Mutating a nanobody against a fish pyrin domain-containing protein

The starting design was a nanobody modelled with its three CDR loops against a mostly helical face of its target, a pyrin domain-containing protein from Tetraodontiformes (the sequence may be a single domain of it). Nobody measured binding here, so the structures and outcomes are all computed predictions.

Target: MTEQISKLLKDFLDELDDTMLREFKWYLGQHKERGSRPIQRSQLENTSRTETVDKLVQAYGAEGAVVTTVDVLYRMRLNDLATQLQNLRSTSA

Starting nanobody: QVQLQESGGGSVQAGGSLRLSCVASGSIDKIIAEDWYRQAPGKQRELVAGINLFGRTRYGDFVKGRFTISRDNAKNTVYLQMDSLKPEDTAVYYCAATKFLRILLTRTYWGHGTQVTVSS

Computed backbone of the complex, before any changes:
């Protein structure tokens, strides 16, 4: 499960060009959970897409990484990507 | 690219139990959902149970708590535990897996099917 989720998230980050990936990391380093920030912006500096996914999963767990990625994609106004990823979480059509 | 093989079907008396297995092989990374369907002669294929990559499950209304889907990721195997079987459960049971190929593209792969026969 964790490996499959990492590969899925990597595919979504591959849709981001370098400028968008930098914006993604900015929002990710700003993201709060229970009043704290599990990932600091300095931890994301110069990270690859794969390294960024690893940080996400380490900080939030497998499902939490998906939820967080959906939130960040919405903040970037990448609504089509965010909705696609959210729909893959759902079991019911 | 994904091969699914069902096993565990057979004949059982009403009230009995069976456990179906579905083993996935091939390019099985990025499977996002696995389902069991059934089809009786002259009827349309219907959902029995499903499980997604987060472990969330769903069941057809007729199941009424009698069946349980589960997954063993280490074995790439999905199970359907069928308890309190009834003659109306007689059907060919199919495993299906939905794979994420790329953004905006998924594909569903189907197994060969395994016969379940419940006699009164």
């Amino acid at each position: 499960m964790t490996e499959q989720i990492s590969k899925l998230l990597k595919d979504f980050l591959d849709e981001l060009d370098d400028t968008m990936l930098r914006e993604f990391k900015w929002y990710l380093g700003q993201h709060k959970e229970r009043g704290s920030r599990p990932i600091q912006r300095s931890q994301l500096e110069n990270t690859s897409r794969t390294e960024t996914v690893d940080k996400l999963v380490q900080a939030y767990g497998a499902e939490g990484a998906v939820v967080t990625t959906v939130d960040v994609l919405y903040r970037m106004r990448l609504n089509d990507l965010a909705t696609q990823l959210q729909n893959l979480r759902s079991t019911s059509a | 690219q994904v091969q699914l093989q069902e096993s565990g079907g057979g004949s059982v008396q009403a009230g009995g139990s069976l456990r179906l297995s579905c083993v996935a092989s091939g390019s099985i990374d990025k499977i996002i959902a696995e389902d069991w369907y059934r089809q009786a002669p002259g009827k349309q294929r219907e959902l029995v149970a499903g499980i997604n990559l987060f472990g969330r499950t769903r069941y057809g209304d007729f199941v009424k708590g009698r069946f349980t889907i589960s997954r063993d990721n280490a074995k790439n195997t999905v199970y359907l535990q069928m308890d309190s079987l009834k003659p109306e459960d007689t059907a060919v049971y199919y495993c299906a897996a939905t794979k994420f190929l790329r953004i905006l593209l998924t594909r569903t792969y189907w197994g060969h099917g395994t016969q379940v026969t419940v006699s009164s």

Numbering runs sequentially along each chain, with no antibody scheme. In CDR1, K30 formed a salt bridge with target D11. In CDR2, N52 hydrogen bonded to the backbone of target R89, L53 lay against target I5, and F54 sat among target I5, E63, V66 and R89. Binder R56 paired with target E63 but also came near the like charge of R89.

In CDR3, F100 covered target L8, D11, F12 and L88, while I103 met target F12, E15 and L81. Binder L104 rested on target Q84, with a backbone hydrogen bond as well. Every mutation below is in the binder, and each candidate was built on the best design so far.

The predicted affinity with F54→R trailed that of the starting design. The phenyl ring had lain against the nonpolar target I5 and V66, whereas the arginine variant could not be placed reliably. Target E63 might seem a good partner, but a positive charge here would probably also run into R89.

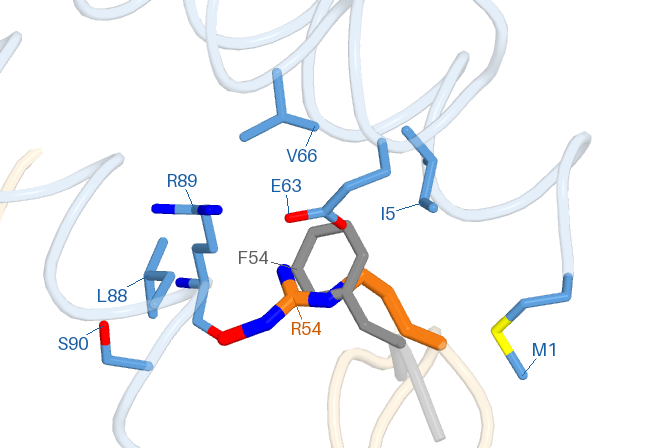
F54→R near target I5, E63, V66 and R89, with the old side chain gray, the new one orange and target residues blue. These views use one predicted model apiece and draw its polar contacts as dashes; a bond that most other predictions lack is treated as absent in the text.

The N52→H form was predicted to grip the target less tightly. Asparagine had bonded to the backbone of target R89, and with histidine the binding mode became uncertain. The ring can hydrogen bond too, but perhaps not from the same position as a small amide.

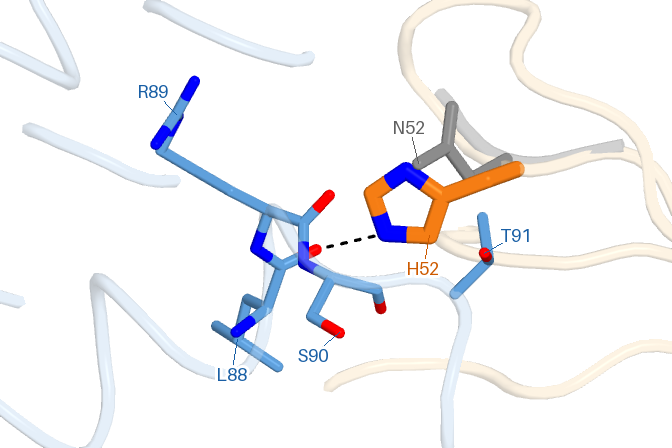
N52→H beside target L88, R89, S90 and T91.

Once N52→I was made, the binder was expected to hold on more loosely, and no dependable pose emerged. An isoleucine side chain cannot hydrogen bond, so it presumably left the target R89 backbone without its partner.

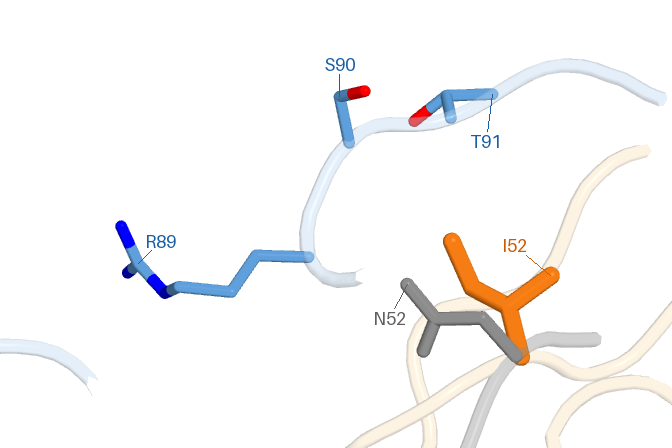
N52→I beside target R89, S90 and T91.

The computed affinity with F54→I fell below that of the starting design, again without a trustworthy pose. Nonpolar character alone was apparently not enough. A short, branched side chain may fail to span target I5, V66 and R89 as the flat ring did.

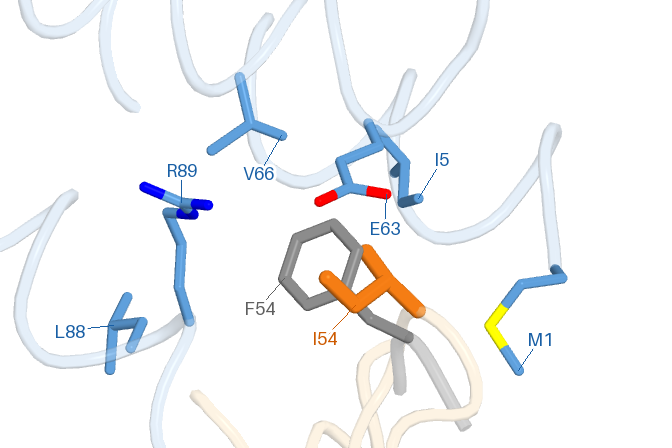
F54→I among target I5, E63, V66 and R89.

The N52→E variant was modelled as a weaker binder, and its placement was unclear. Glutamate might have been attracted to target R89, but the original bond was to that residue's backbone. Glutamate is longer than asparagine and cannot donate a hydrogen bond, either of which could matter.

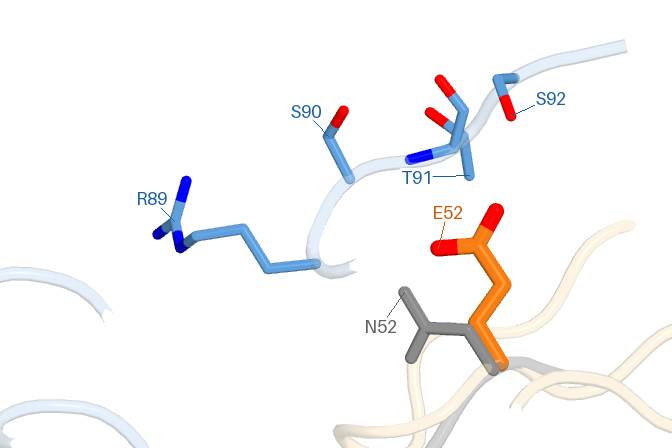
N52→E next to target R89, S90, T91 and S92.

With R56→K, the binder was predicted to grip about as tightly as before. Lysine only grazed target T91, giving up both the salt bridge to E63 and the close approach to R89. The lost attraction and lost repulsion may have cancelled, or neither counted for much. Arginine stayed.

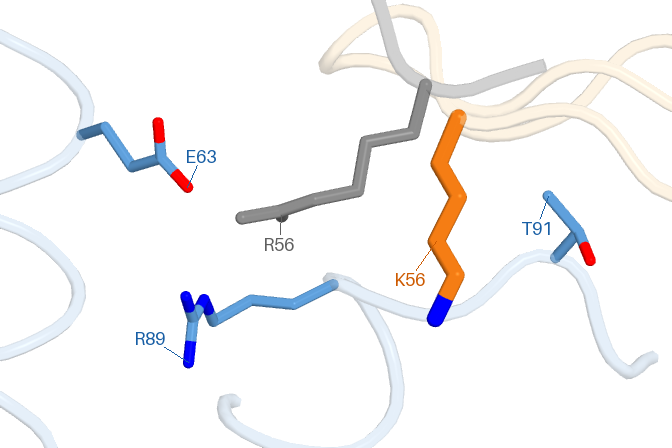
R56→K with target E63, R89 and T91.

The predicted affinity of K30→R/F100→Y/I103→L was lower than the starting design's. These mutations kept the charge facing target D11, added a hydroxyl near target L8 and F12, and moved a branch point near target L81. Conservative as they look, together they left no convincing pose, and none could be singled out.

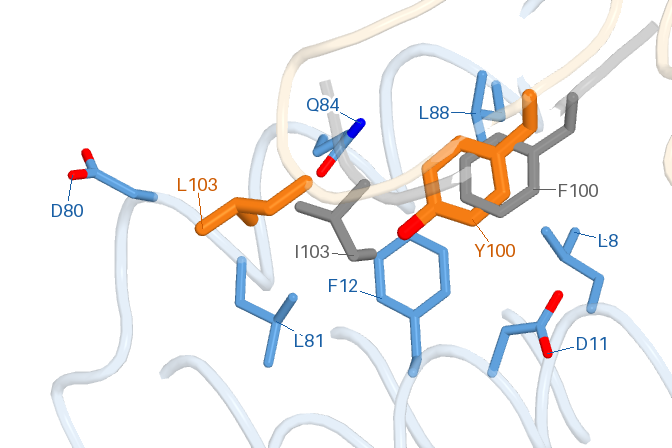
F100→Y/I103→L near target L8, D11, F12, L81 and L88.

The K30→N/L53→F/F100→S form was expected to bind less tightly. It removed the charge paired with target D11, added bulk at target I5, and replaced the ring over target L8 and F12 with a small polar group. Any of these could explain why its pose was unresolved.

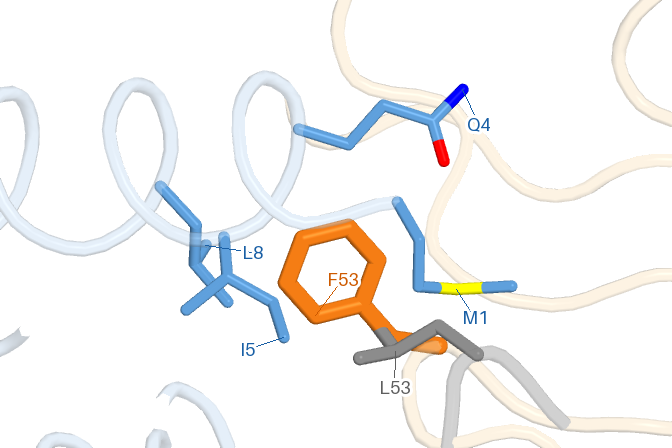
L53→F beside target M1, Q4, I5 and L8.

After L53→R, the modelled grip was looser and the binder had no well-defined position. Leucine had given target I5 a nonpolar neighbour, a role that a long, charged side chain probably fills poorly.

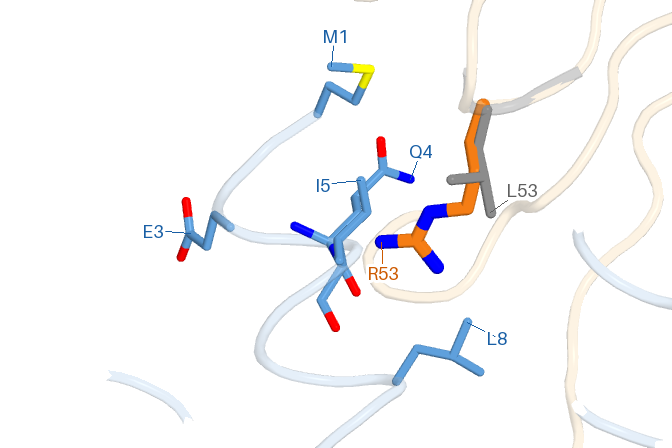
L53→R, laid onto the earlier design's pose, near target E3, Q4, I5 and L8.

The affinity predicted for F54→Y trailed that of the starting design. Tyrosine adds only a hydroxyl, yet the pose became unreliable. Together with the arginine and isoleucine results, this suggests that the site around target I5 and V66 suits a flat ring with no polar tip.

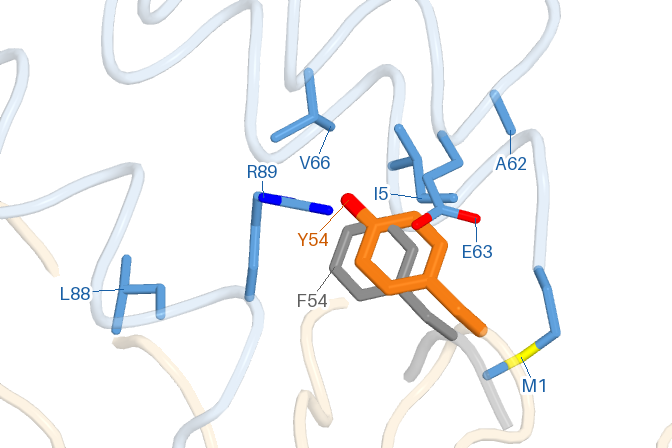
F54→Y among target I5, E63, V66 and R89.

The D29→F/R56→I/I103→L form was computed to hold the target less firmly. Binder D29 had only brushed target K7, R56 had paired with target E63, and I103 had met target F12, E15 and L81. With no credible pose to inspect, the loss of two charges could not be separated from the CDR3 change.

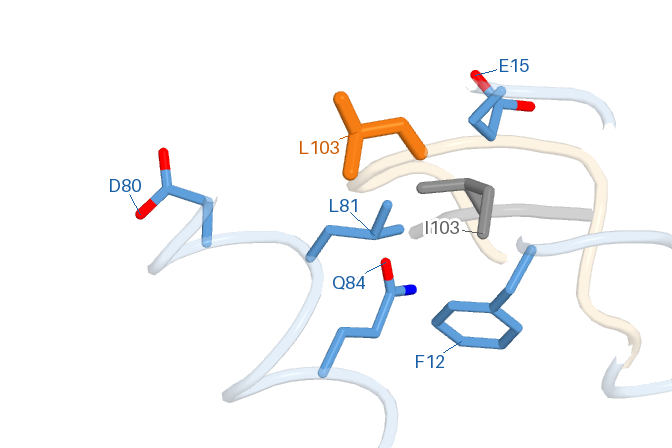
I103→L near target F12, E15 and L81.

Once I28→V/I31→F/F54→Y was made, predicted binding was weaker and the placement doubtful. Both CDR1 isoleucines had made only glancing contact with target Q4. Since F54→Y was unfavorable alone, this says little about the other two mutations.

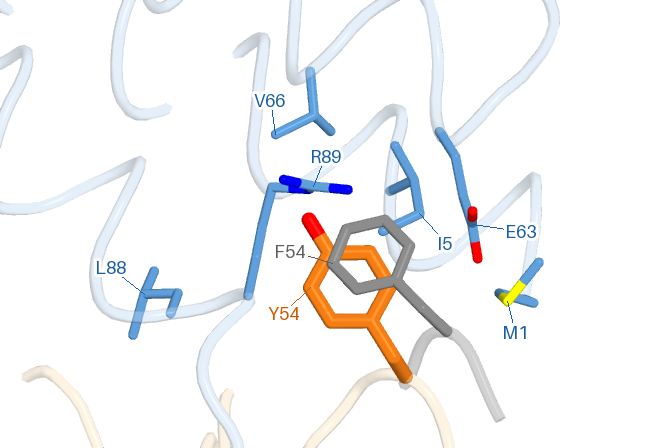
F54→Y with target M1, I5, E63, V66, L88 and R89.

The predicted affinity with I103→P far exceeded that of the starting design. Proline kept the contacts with target F12, E15 and L81 and added D11. Elsewhere, binder I32 reached target L8 and binder N52 gained hydrogen bonds to the backbone of target L88 and S90, although binder F100 lost touch with L88.

Proline restricts the backbone, so it may have held CDR3 in a shape that seated the whole nanobody better. This became the best design so far.

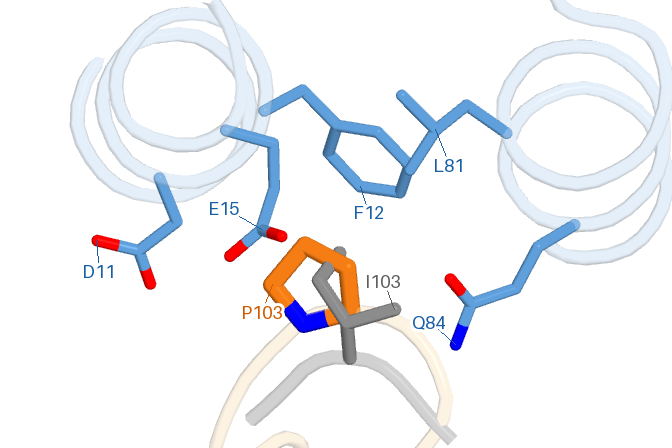
I103→P against target D11, F12, E15, L81 and Q84.

The F100→L form of that design was predicted to grip more tightly, and it was carried forward. Phenylalanine had touched target L8, D11 and F12, while leucine kept only F12, and binder L104 gained contact with target L81. A smaller side chain may have let the loop settle, though the contacts alone do not explain the gain.

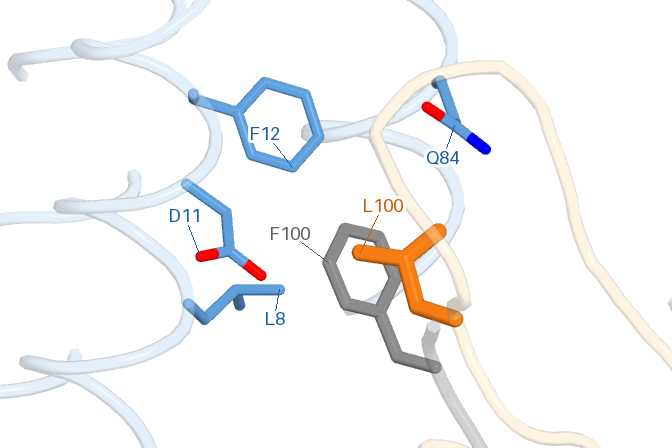
F100→L near target L8, D11, F12 and Q84.

With L100→M, the binder was expected to hold on about as well as the best design so far. Methionine kept target F12 and also reached L8, with no evident benefit. A medium-sized nonpolar side chain seemed to be enough here, and leucine was retained.

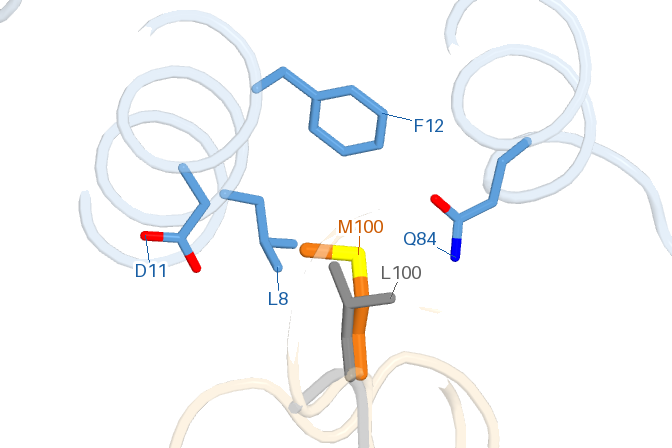
L100→M near target L8, D11, F12 and Q84.

The computed affinity of K30→R/L104→F/T106→A exceeded that of the best design so far, and all three mutations were kept. Arginine preserved the salt bridge to target D11. Phenylalanine lay against target D80, L81 and Q84 as leucine had, but without the backbone hydrogen bond to Q84, which binder P103 now made. Alanine gave up threonine's faint contact with Q84.

Binder L100 also gained target L88, while binder N52 lost its bond to that residue's backbone. The larger ring at 104 may have covered its patch better, but no mutation was tested alone to show this.

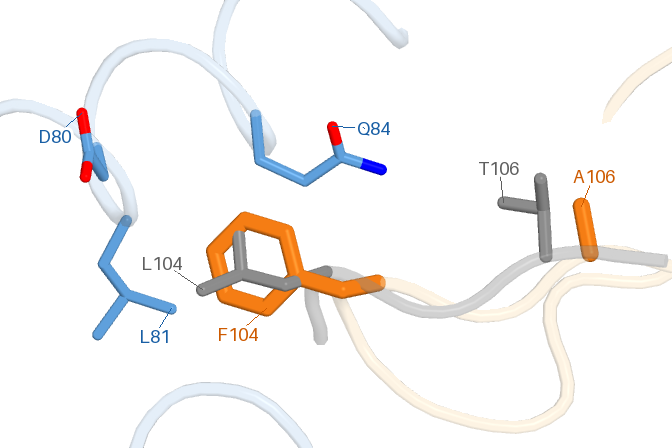
L104→F/T106→A beside target D80, L81 and Q84.

The I31→V/I32→K/F54→Y form was predicted to grip far less tightly than the best design so far, and it could not be positioned with confidence. Binder I31 had only skimmed target Q4, but I32 and F54 both leaned on target L88. A charge and a hydroxyl around that nonpolar residue were plausibly costly, though their shares are unknown.

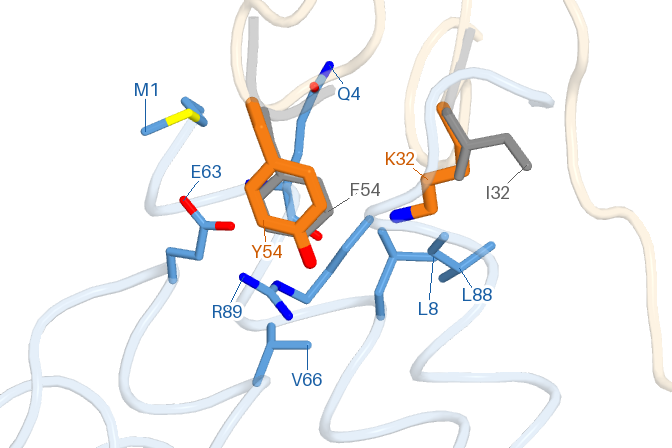
I32→K/F54→Y, laid onto the earlier design's pose, near target L8, E63, V66, L88 and R89.

The best design overall carried K30→R/F100→L/I103→P/L104→F/T106→A. It was predicted to bind far better than the start, with moderate confidence in the modelled interface.

Final nanobody: QVQLQESGGGSVQAGGSLRLSCVASGSIDRIIAEDWYRQAPGKQRELVAGINLFGRTRYGDFVKGRFTISRDNAKNTVYLQMDSLKPEDTAVYYCAATKLLRPFLARTYWGHGTQVTVSS

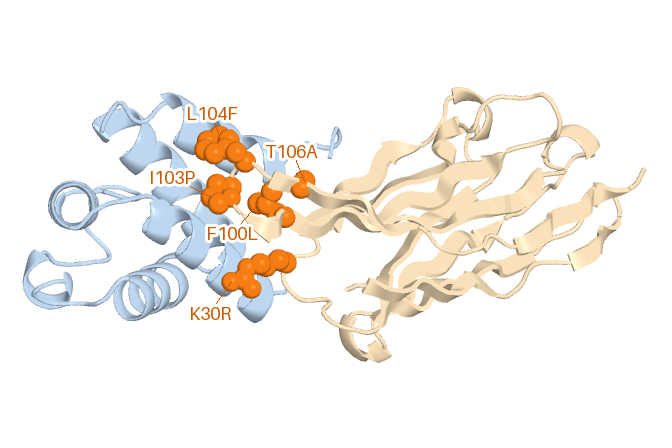
The final complex, with the target pale blue, the binder pale orange and side chains that differ from the start as orange spheres.

For this target, the predictions favor nonpolar coverage framed by a few polar contacts. In CDR2, that means phenylalanine at 54 against target I5, V66 and L88, leucine at 53 against target Q4 and I5, and asparagine at 52 for the backbone of target R89 and S90. Binder R58, never varied, bonded to the backbone of target T91 and S92 in the final model, while position 56 accepted arginine or lysine. In CDR1, the favored designs kept a positive charge at 30 for target D11, and the best had isoleucine at 32 against target L88.

In CDR3, the predictions favor proline at 103 against target F12, E15 and L81, the largest single gain, with leucine or methionine at 100. Phenylalanine at 104, over target D80, L81 and Q84, has support only as part of a combination. They argue against replacing N52 or F54, even with something as close as tyrosine for phenylalanine, and against arginine at 53. A charge at 32 is also suspect, though it was never tried alone.